Target, the eIF-4F 25 kDa subunit from Coccoidea: MTNTSAQMEANQIQENDNAAPVPTENNASPERPMKHPLEHEWTFWFFENNKSKAWLDNLHEVYTFNTIEDFWCLYNHIRNVEDLTPGNDYMVFKHGIEPKWEDSRNHRGGRWLINVDSRNKHRLNEMWLNVILFMIGESFDEYSDQICGAFINIRAKVDRISLWTTDASKINETEAIGRKLKYECLHLDDQRIPYETHSDSQSKSGSKARSTMVC

Starting nanobody binder, numbered sequentially along its chain: EVQLVESGGGLVQPGGSLRLSCAASGFRAILYAIAWFRQAPGKEREGVSGIYSYTGSTYYADSVKGRFTISSDNAKNTVYLQMNSLRPEDTAVYYCARQFALLSEILRVRYMSYWGKGTLVTVSS

Modelled complex:
Amino acid sequence: MTNTSAQMEANQIQENDNAAPVPTENNASPERPMKHPLEHEWTFWFFENNKSKAWLDNLHEVYTFNTIEDFWCLYNHIRNVEDLTPGNDYMVFKHGIEPKWEDSRNHRGGRWLINVDSRNKHRLNEMWLNVILFMIGESFDEYSDQICGAFINIRAKVDRISLWTTDASKINETEAIGRKLKYECLHLDDQRIPYETHSDSQSKSGSKARSTMVC
Amino acid sequence: EVQLVESGGGLVQPGGSLRLSCAASGFRAILYAIAWFRQAPGKEREGVSGIYSYTGSTYYADSVKGRFTISSDNAKNTVYLQMNSLRPEDTAVYYCARQFALLSEILRVRYMSYWGKGTLVTVSS
């Protein structure tokens, strides 16, 4: 329900239908609401997890958008994350970056990991929406070029939100991103979150699950 | 680097007016709110007014409604607080700050970042 006020403000622009514009062709007083462009195009993906299909056949490119209004049009027509079946994923990535570590823009990167347990389960929808809007709204500011996309994994016991970054070697930038995600976006004052490189996650090297930093 | 710089403070008589400015630089964000806070001597910092970048929607603390007007000039990346009918109890250091716009609790100090250094407003005869 905390999304309601921020949702209402974003929806206020979408729902300004009584101010709906006159036609554009050089009219003297067009009061039409213009769509608000995002800095990037973003693609929304869904992973079905149908065991009778190959992995790639489970991965669905749903929609590509570049305005906040088109994002809301999509978001209001898809199932909320609380209604997804365990095994399902949603992903939002910059257009042209596939939501897999093998993509060249992901290959040398990693992800900030947020496990959502029973203490925060009631906030899952809010947290996911906050991450999307923080990301597409460029709220990482000077670090926004490092952002690739975000994942949410719906699972039986613990759900997970991940923020993917392009270059794990950029230690200071990665740390700043994690702190913004934790404190400005999600307000997770009582939860430490780890960062894992994609190469470490793949190799499972060492005696501990490698996290290259924690904040 | 994200920065917010306040200006326009000063000494004014009761009933007078001042216009504060909050100049923003280094913003890549497009979904945010800018809010004015104030802190009188010996008091906690309190929210005064806020404006959302995306919708232009405004909010005012009850104590300033009808007297203060917040506005923005996106071409100048500047948010203004027009303060009219000033009273001695409006005396404070005024700060601007940024909030991620999705949060429902506007004007909460906890949710604000990139605080400016403040500008002093003194209302006295």
């Amino acid at each position: 329900m905390t999304n309601t006020s921020a949702q209402m403000e974003a929806n206020q622009i979408q729902e300004n239908d009584n101010a709906a514009p006159v036609p554009t062709e050089n009219n003297a007083s067009p009061e039409r609401p213009m769509k608000h462009p995002l800095e990037h195009e973003w693609t929304f993906w869904f992973f079905e997890n149908n065991k009778s299909k190959a992995w790639l056949d489970n991965l669905h490119e749903v929609y590509t958008f570049n305005t906040i209004e088109d994002f809301w049009c999509l978001y209001n027509h898809i199932r909320n994350v609380e209604d997804l079946t365990p095994g399902n994923d949603y992903m939002v990535f910059k257009h042209g970056i596939e939501p897999k570590w093998e993509d060249s823009r992901n290959h040398r990167g990693g992800r900030w990991l947020i496990n959502v347990d029973s203490r925060n389960k009631h906030r899952l929808n809010e947290m996911w929406l906050n991450v999307i809007l923080f990301m597409i709204g460029e709220s990482f500011d000077e670090y926004s070029d490092q952002i690739c996309g975000a994942f949410i994994n719906i699972r039986a016991k613990v759900d997970r939100i991940s923020l993917w970054t392009t270059d794990a070697s950029k230690i200071n930038e990665t740390e700043a991103i994690g702190r913004k995600l934790k404190y400005e976006c999600l307000h997770l004052d009582d939860q430490r979150i780890p960062y894992e490189t994609h190469s470490d996650s793949q190799s499972k090297s060492g005696s501990k699950a490698r996290s290259t930093m924690v904040c | 680097e994200v920065q917010l710089v306040e200006s326009g403070g000063g000494l004014v008589q009761p009933g007078g007016s001042l216009r504060l400015s909050c100049a923003a630089s280094g913003f890549r964000a497009i979904l945010y709110a800018i809010a004015w806070f104030r802190q009188a001597p010996g008091k906690e910092r309190e929210g005064v007014s806020g404006i959302y970048s995306y919708t232009g929607s405004t909010y005012y603390a009850d104590s300033v409604k009808g007297r203060f007007t917040i506005s923005s000039d996106n071409a100048k990346n500047t948010v203004y607080l027009q303060m009219n009918s000033l009273r001695p109890e409006d005396t404070a250091v005024y700060y601007c700050a940024r909030q991620f716009a999705l949060l429902s609790e506007i004007l909460r100090v906890r949710y604000m970042s990139y605080w400016g250094k403040g500008t002093l407003v003194t209302v006295s005869s």

All structures and binding outcomes here are computed predictions, and experiments might show something different.

Q: What happens with Ile30Thr, Leu31His and Phe100Met? Binder Ile30 and Leu31, in CDR1, both touch target Gly137 and reach Leu38 and Leu133, respectively. Binder Phe100, in CDR3, rests against target Asn130, Leu133 and Phe134.

A: The result is a large predicted loss, so the starting design remains the template, the best design so far. No reliable binding pose emerges. Adding polarity and removing a ring may weaken hydrophobic packing, though no single edit can be blamed.

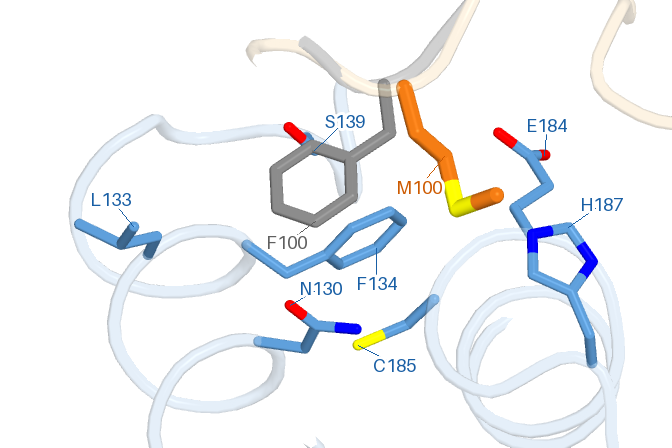
Phe100Met overlaid on the template's pose near target Asn130, Leu133 and Phe134, with the old side chain gray, the new one orange and target residues blue. Dashes in these pictures mark polar contacts in a single prediction; the discussion ignores those that don't recur across predictions.

Q: How do Ala29Gly, Tyr52Trp and Ser104Glu fare? Binder Ala29 touches target Ser139, and its backbone hydrogen-bonds to Glu138 and Asp141. Binder Tyr52 (CDR2) and Ser104 (CDR3) make no lasting contact.

A: This step is favored by the calculation, and all three edits enter the template. Gly29 keeps the backbone bonds, while Trp52 and Glu104 remain unengaged. The pose shifts: binder Ser113 meets target Glu184, and several contacts disappear, including binder Arg98's salt bridge to target Asp141. Glycine may let CDR1 settle differently, but its contribution is not isolated.

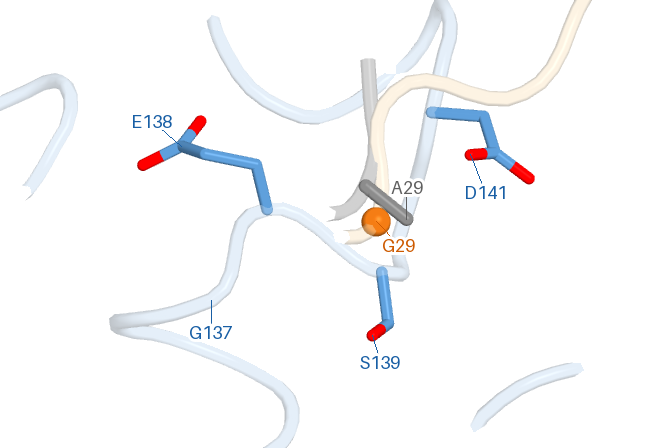
Ala29Gly beside target Glu138, Ser139 and Asp141.

Q: In CDR2, binder Tyr54 lies against target Pro23, His36 and Ile68 and hydrogen-bonds to Glu69. What does Tyr54Asn do?

A: It gives a much poorer predicted binder that cannot be placed with confidence. Asparagine can form hydrogen bonds, but probably lacks the ring's reach and packing surface.

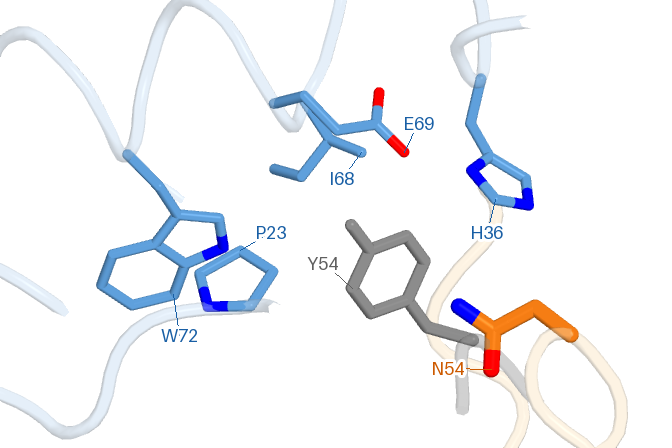
Tyr54Asn overlaid on the template's pose near target His36, Ile68 and Glu69.

Q: Binder Phe27, in CDR1, only grazes target Asp141. What comes of adding a hydroxyl through Phe27Tyr?

A: The variant is far inferior by the score. Tyr27 still grazes Asp141, while a shifted pose brings binder Leu31 against target Gly137. These contacts do not explain the loss.

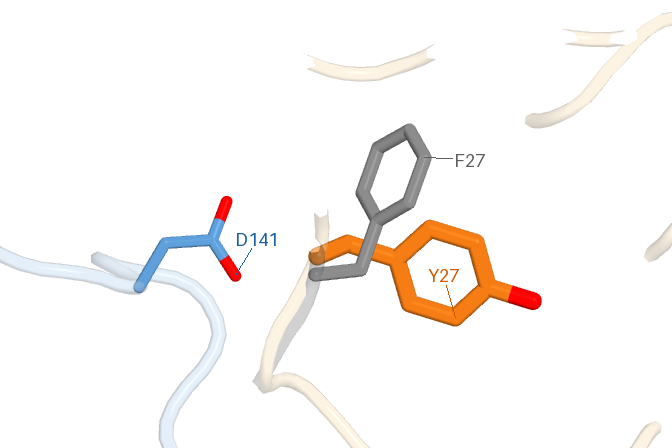
Phe27Tyr beside target Asp141.

Q: What about Arg28Lys, Gly29Phe and Leu102Tyr? Binder Arg28 and Gly29 make backbone hydrogen bonds to target Asp141, and Gly29 also bonds to target Glu138. Binder Leu102, in CDR3, has no steady partner in this template.

A: The step is strongly disfavored by the calculation and yields no dependable pose. A bulky ring at position 29 could disrupt the close backbone pairing, although the other edits may contribute.

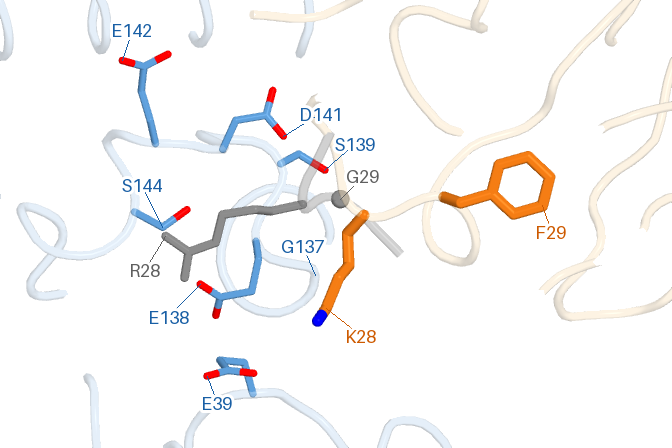
Arg28Lys and Gly29Phe overlaid on the template's pose near target Glu138, Ser139 and Asp141.

Q: What if Tyr54Asn comes with Phe100Tyr and Ser113Arg? Binder Tyr54 covers the target's Ile68 patch and Phe100 its Phe134 patch, while Ser113, in CDR3, touches target Glu184.

A: A large predicted loss follows, with the binder's placement uncertain. Arginine near glutamate might look attractive, but Tyr54Asn was already costly alone and could account for the result.

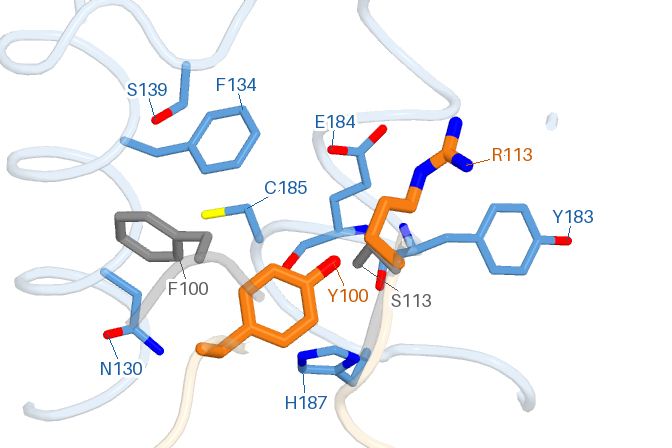
Phe100Tyr and Ser113Arg overlaid on the template's pose near target Asn130, Phe134 and Glu184.

Q: Binder Tyr114, in CDR3, hydrogen-bonds to target Lys180 and Glu184 and leans on the latter. How does Tyr114Ser compare?

A: It is a far poorer predicted binder. The nanobody adopts a different pose, in which Ser114 scarcely reaches Glu184. Serine keeps a hydroxyl but presumably holds it too near the backbone to make the same bonds.

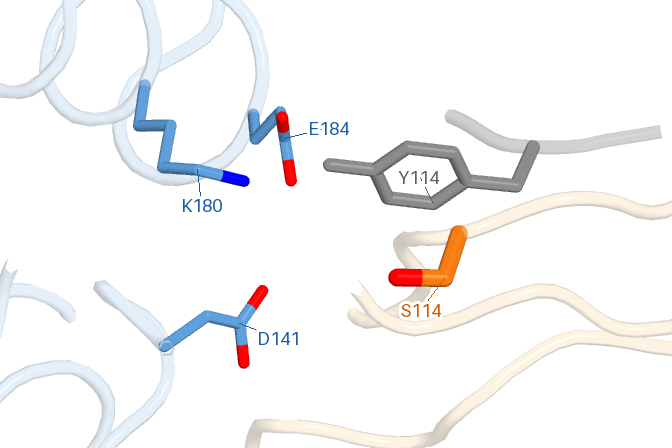
Tyr114Ser with target Asp141, Lys180 and Glu184.

Q: What follows from Gly29Ala, Trp52Arg and Glu104Ser? The binder's Gly29 backbone bonds to target Glu138 and Asp141, while its Trp52 and Glu104 lack stable contacts.

A: The combination is heavily disfavored by the calculation, and no trustworthy pose is found. Two edits restore starting residues and the third replaces a ring with a positive charge, so whatever helped in the second step may have been undone.

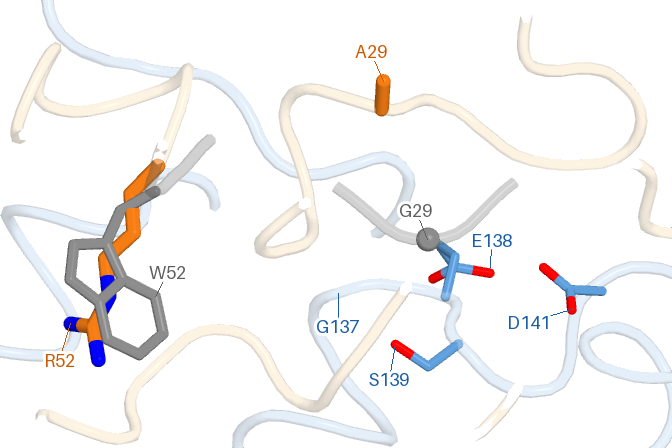
Gly29Ala and Trp52Arg overlaid on the template's pose, with target Glu138, Ser139 and Asp141.

Q: Binder Leu102 has no consistent contact with the target. What happens when Leu102Gly removes its side chain?

A: The edit brings a predicted gain and joins the template. The pose shifts, with Gly102 just brushing target Leu133. So faint a contact explains little, but less bulk or a more flexible backbone may help CDR3 fit.

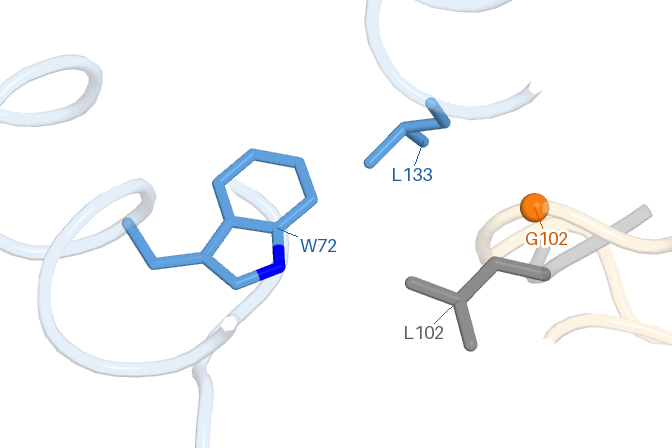
Leu102Gly near target Trp72 and Leu133.

Q: Next door, binder Leu103 lightly touches target Trp72. What does trimming it with Leu103Ala do?

A: The design is far inferior by the score and has no reliable pose. The light contact hardly accounts for this, so perhaps leucine supports the loop's shape.

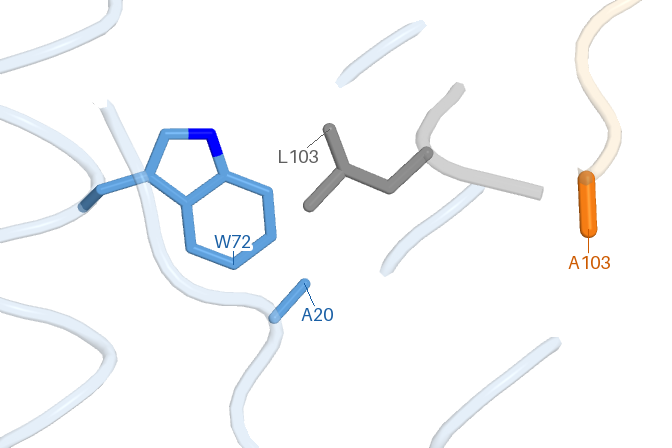
Leu103Ala overlaid on the template's pose near target Ala20 and Trp72.

Q: How do Arg28Tyr, Phe100Val and Tyr114His fare? Binder Arg28 now forms a salt bridge with target Asp145 as well as bonding to Asp141. Binder Phe100 still covers the target's Phe134 patch, and Tyr114 bonds to target Lys180 and Glu184.

A: Together they cause a large predicted loss, leaving the pose unresolved. Each edit alters an apparent anchor, by removing a charge, a ring or a hydroxyl, and their effects cannot be separated here.

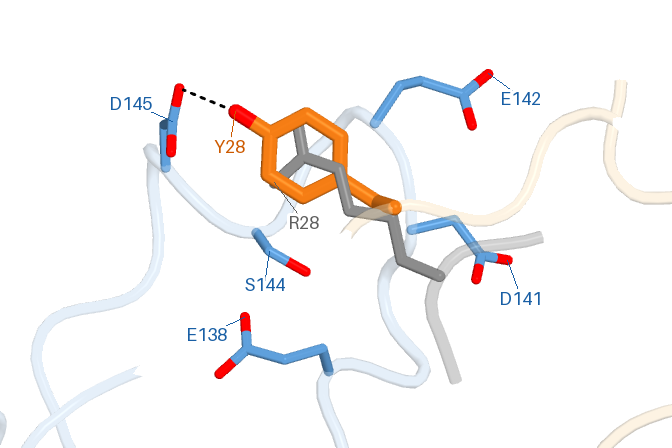
Arg28Tyr with target Glu138, Asp141 and Asp145.

Q: What about Phe27Tyr, Gly102Leu and Arg110Lys? Binder Phe27 and Gly102 skim target Asp141 and Leu133, respectively. Binder Arg110, in CDR3, forms a salt bridge with target Asp189.

A: This is a much poorer predicted binder. In the shifted pose, Tyr27 skims target Asp141 and Leu102 skims target Asn130. Lys110 has no steady partner, and binder Arg28 loses its bridge to target Asp145. Lysine's shorter reach may matter, but Phe27Tyr was costly alone and Gly102Leu reverses a gain.

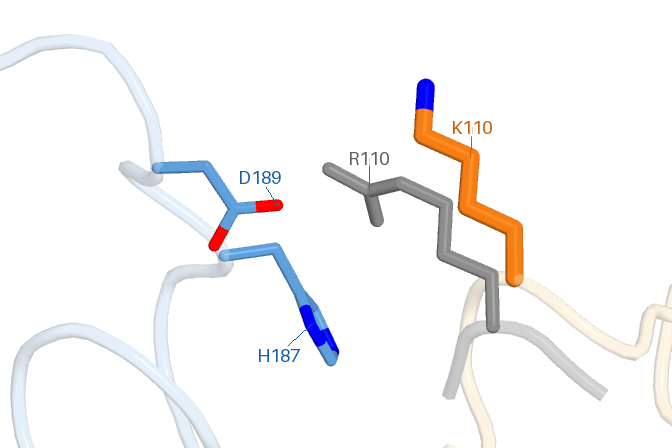
Arg110Lys near target His187 and Asp189.

Q: Binder Leu31 sits against target Ile68 and Leu133, Leu103 brushes target Trp72, and Glu104 lies near the like-charged target Glu126. What do Leu31Arg, Leu103Phe and Glu104Arg do?

A: They are strongly disfavored by the calculation, with no convincing placement. Reversing the charge at 104 could relieve repulsion, but any benefit may be outweighed by arginine in a hydrophobic patch at 31 or extra bulk at 103.

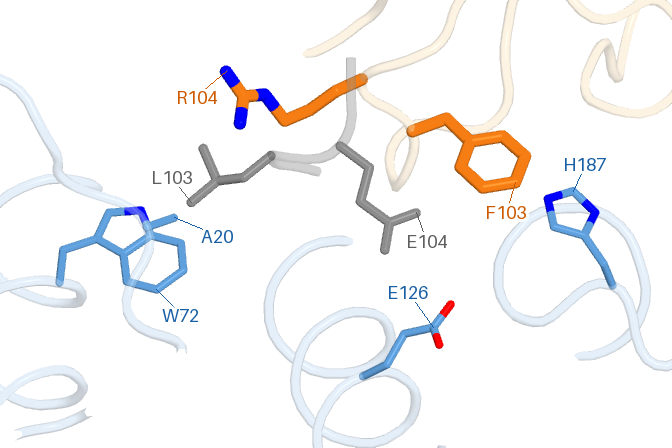
Leu103Phe and Glu104Arg overlaid on the template's pose near target Trp72 and Glu126.

Q: What does Arg28Tyr do alone, given that binder Arg28 engages target Asp141 and Asp145?

A: It suffices for a large predicted loss, and no clear pose remains. This acidic stretch of the target probably suits a long, positively charged side chain better than a neutral ring.

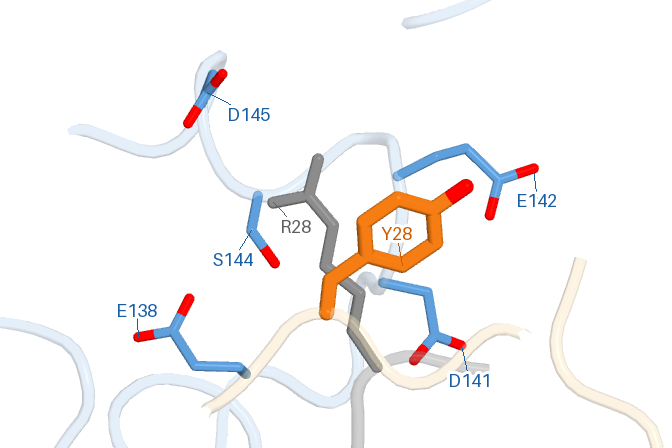
Arg28Tyr beside target Asp141, Glu142 and Asp145.

Q: How do Gly29Ser, Gly102Phe and Ser113His compare with the template? Binder Gly29 bonds to target Glu138 and Asp141, Gly102 grazes target Leu133, and Ser113 touches target Glu184.

A: The variant is far inferior by the score. As the pose shifts, Phe102 settles against target Trp72 and Leu133, and His113 adds a hydrogen bond to target Tyr183's backbone. Ser29 touches target Ser139 but loses the backbone bond to Glu138. The added contacts may not compensate for disturbing CDR1.

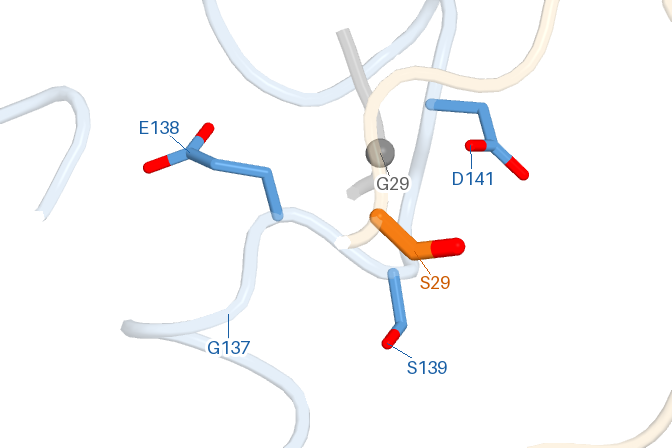
Gly29Ser beside target Glu138, Ser139 and Asp141.

The best design overall carries Ala29Gly, Tyr52Trp, Leu102Gly and Ser104Glu. It is far superior to the start by the score, and its interface is predicted with confidence.

Final sequence: EVQLVESGGGLVQPGGSLRLSCAASGFRGILYAIAWFRQAPGKEREGVSGIWSYTGSTYYADSVKGRFTISSDNAKNTVYLQMNSLRPEDTAVYYCARQFAGLEEILRVRYMSYWGKGTLVTVSS

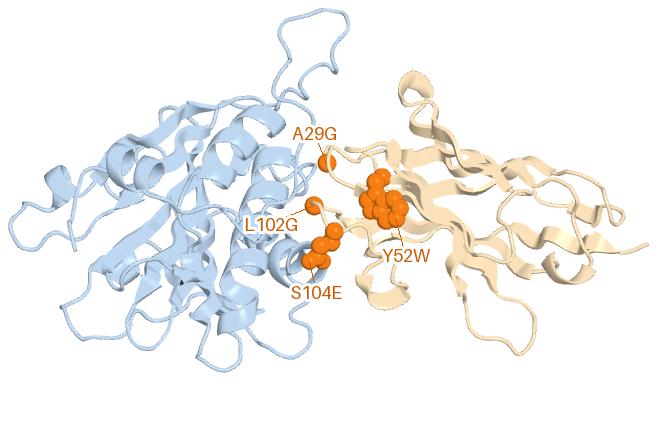
The final complex, with the target pale blue, the binder pale orange and side chains that differ from the start as orange spheres.

The predictions favor a binder whose CDR1 backbone, at positions 28 to 30, hydrogen-bonds to target Gly137, Glu138 and Asp141. Hydrophobic binder residues Ile30, Leu31 and Phe100 cover target Ile68, Leu133 and Phe134. The binder's Tyr54 and Tyr114 combine ring packing with hydrogen bonds, the former to target Glu69 and the latter to target Lys180 and Glu184. Its Arg28 and Arg110 pair with target Asp145 and Asp189, while its Tyr111 and Ser113 rest on target His187 and Glu184.

Within the binder, the calculation prefers glycine to leucine at 102, and supports Gly29, Trp52 and Glu104 only as a group. Single edits argue against shortening Tyr54 or Tyr114, or trading Arg28 for a neutral ring. They also favor keeping Phe27 and Leu103, even though both hardly touch the target. Combined edits suggest, less firmly, avoiding polar residues at 30 and 31, bulk at 29 and replacements for Phe100.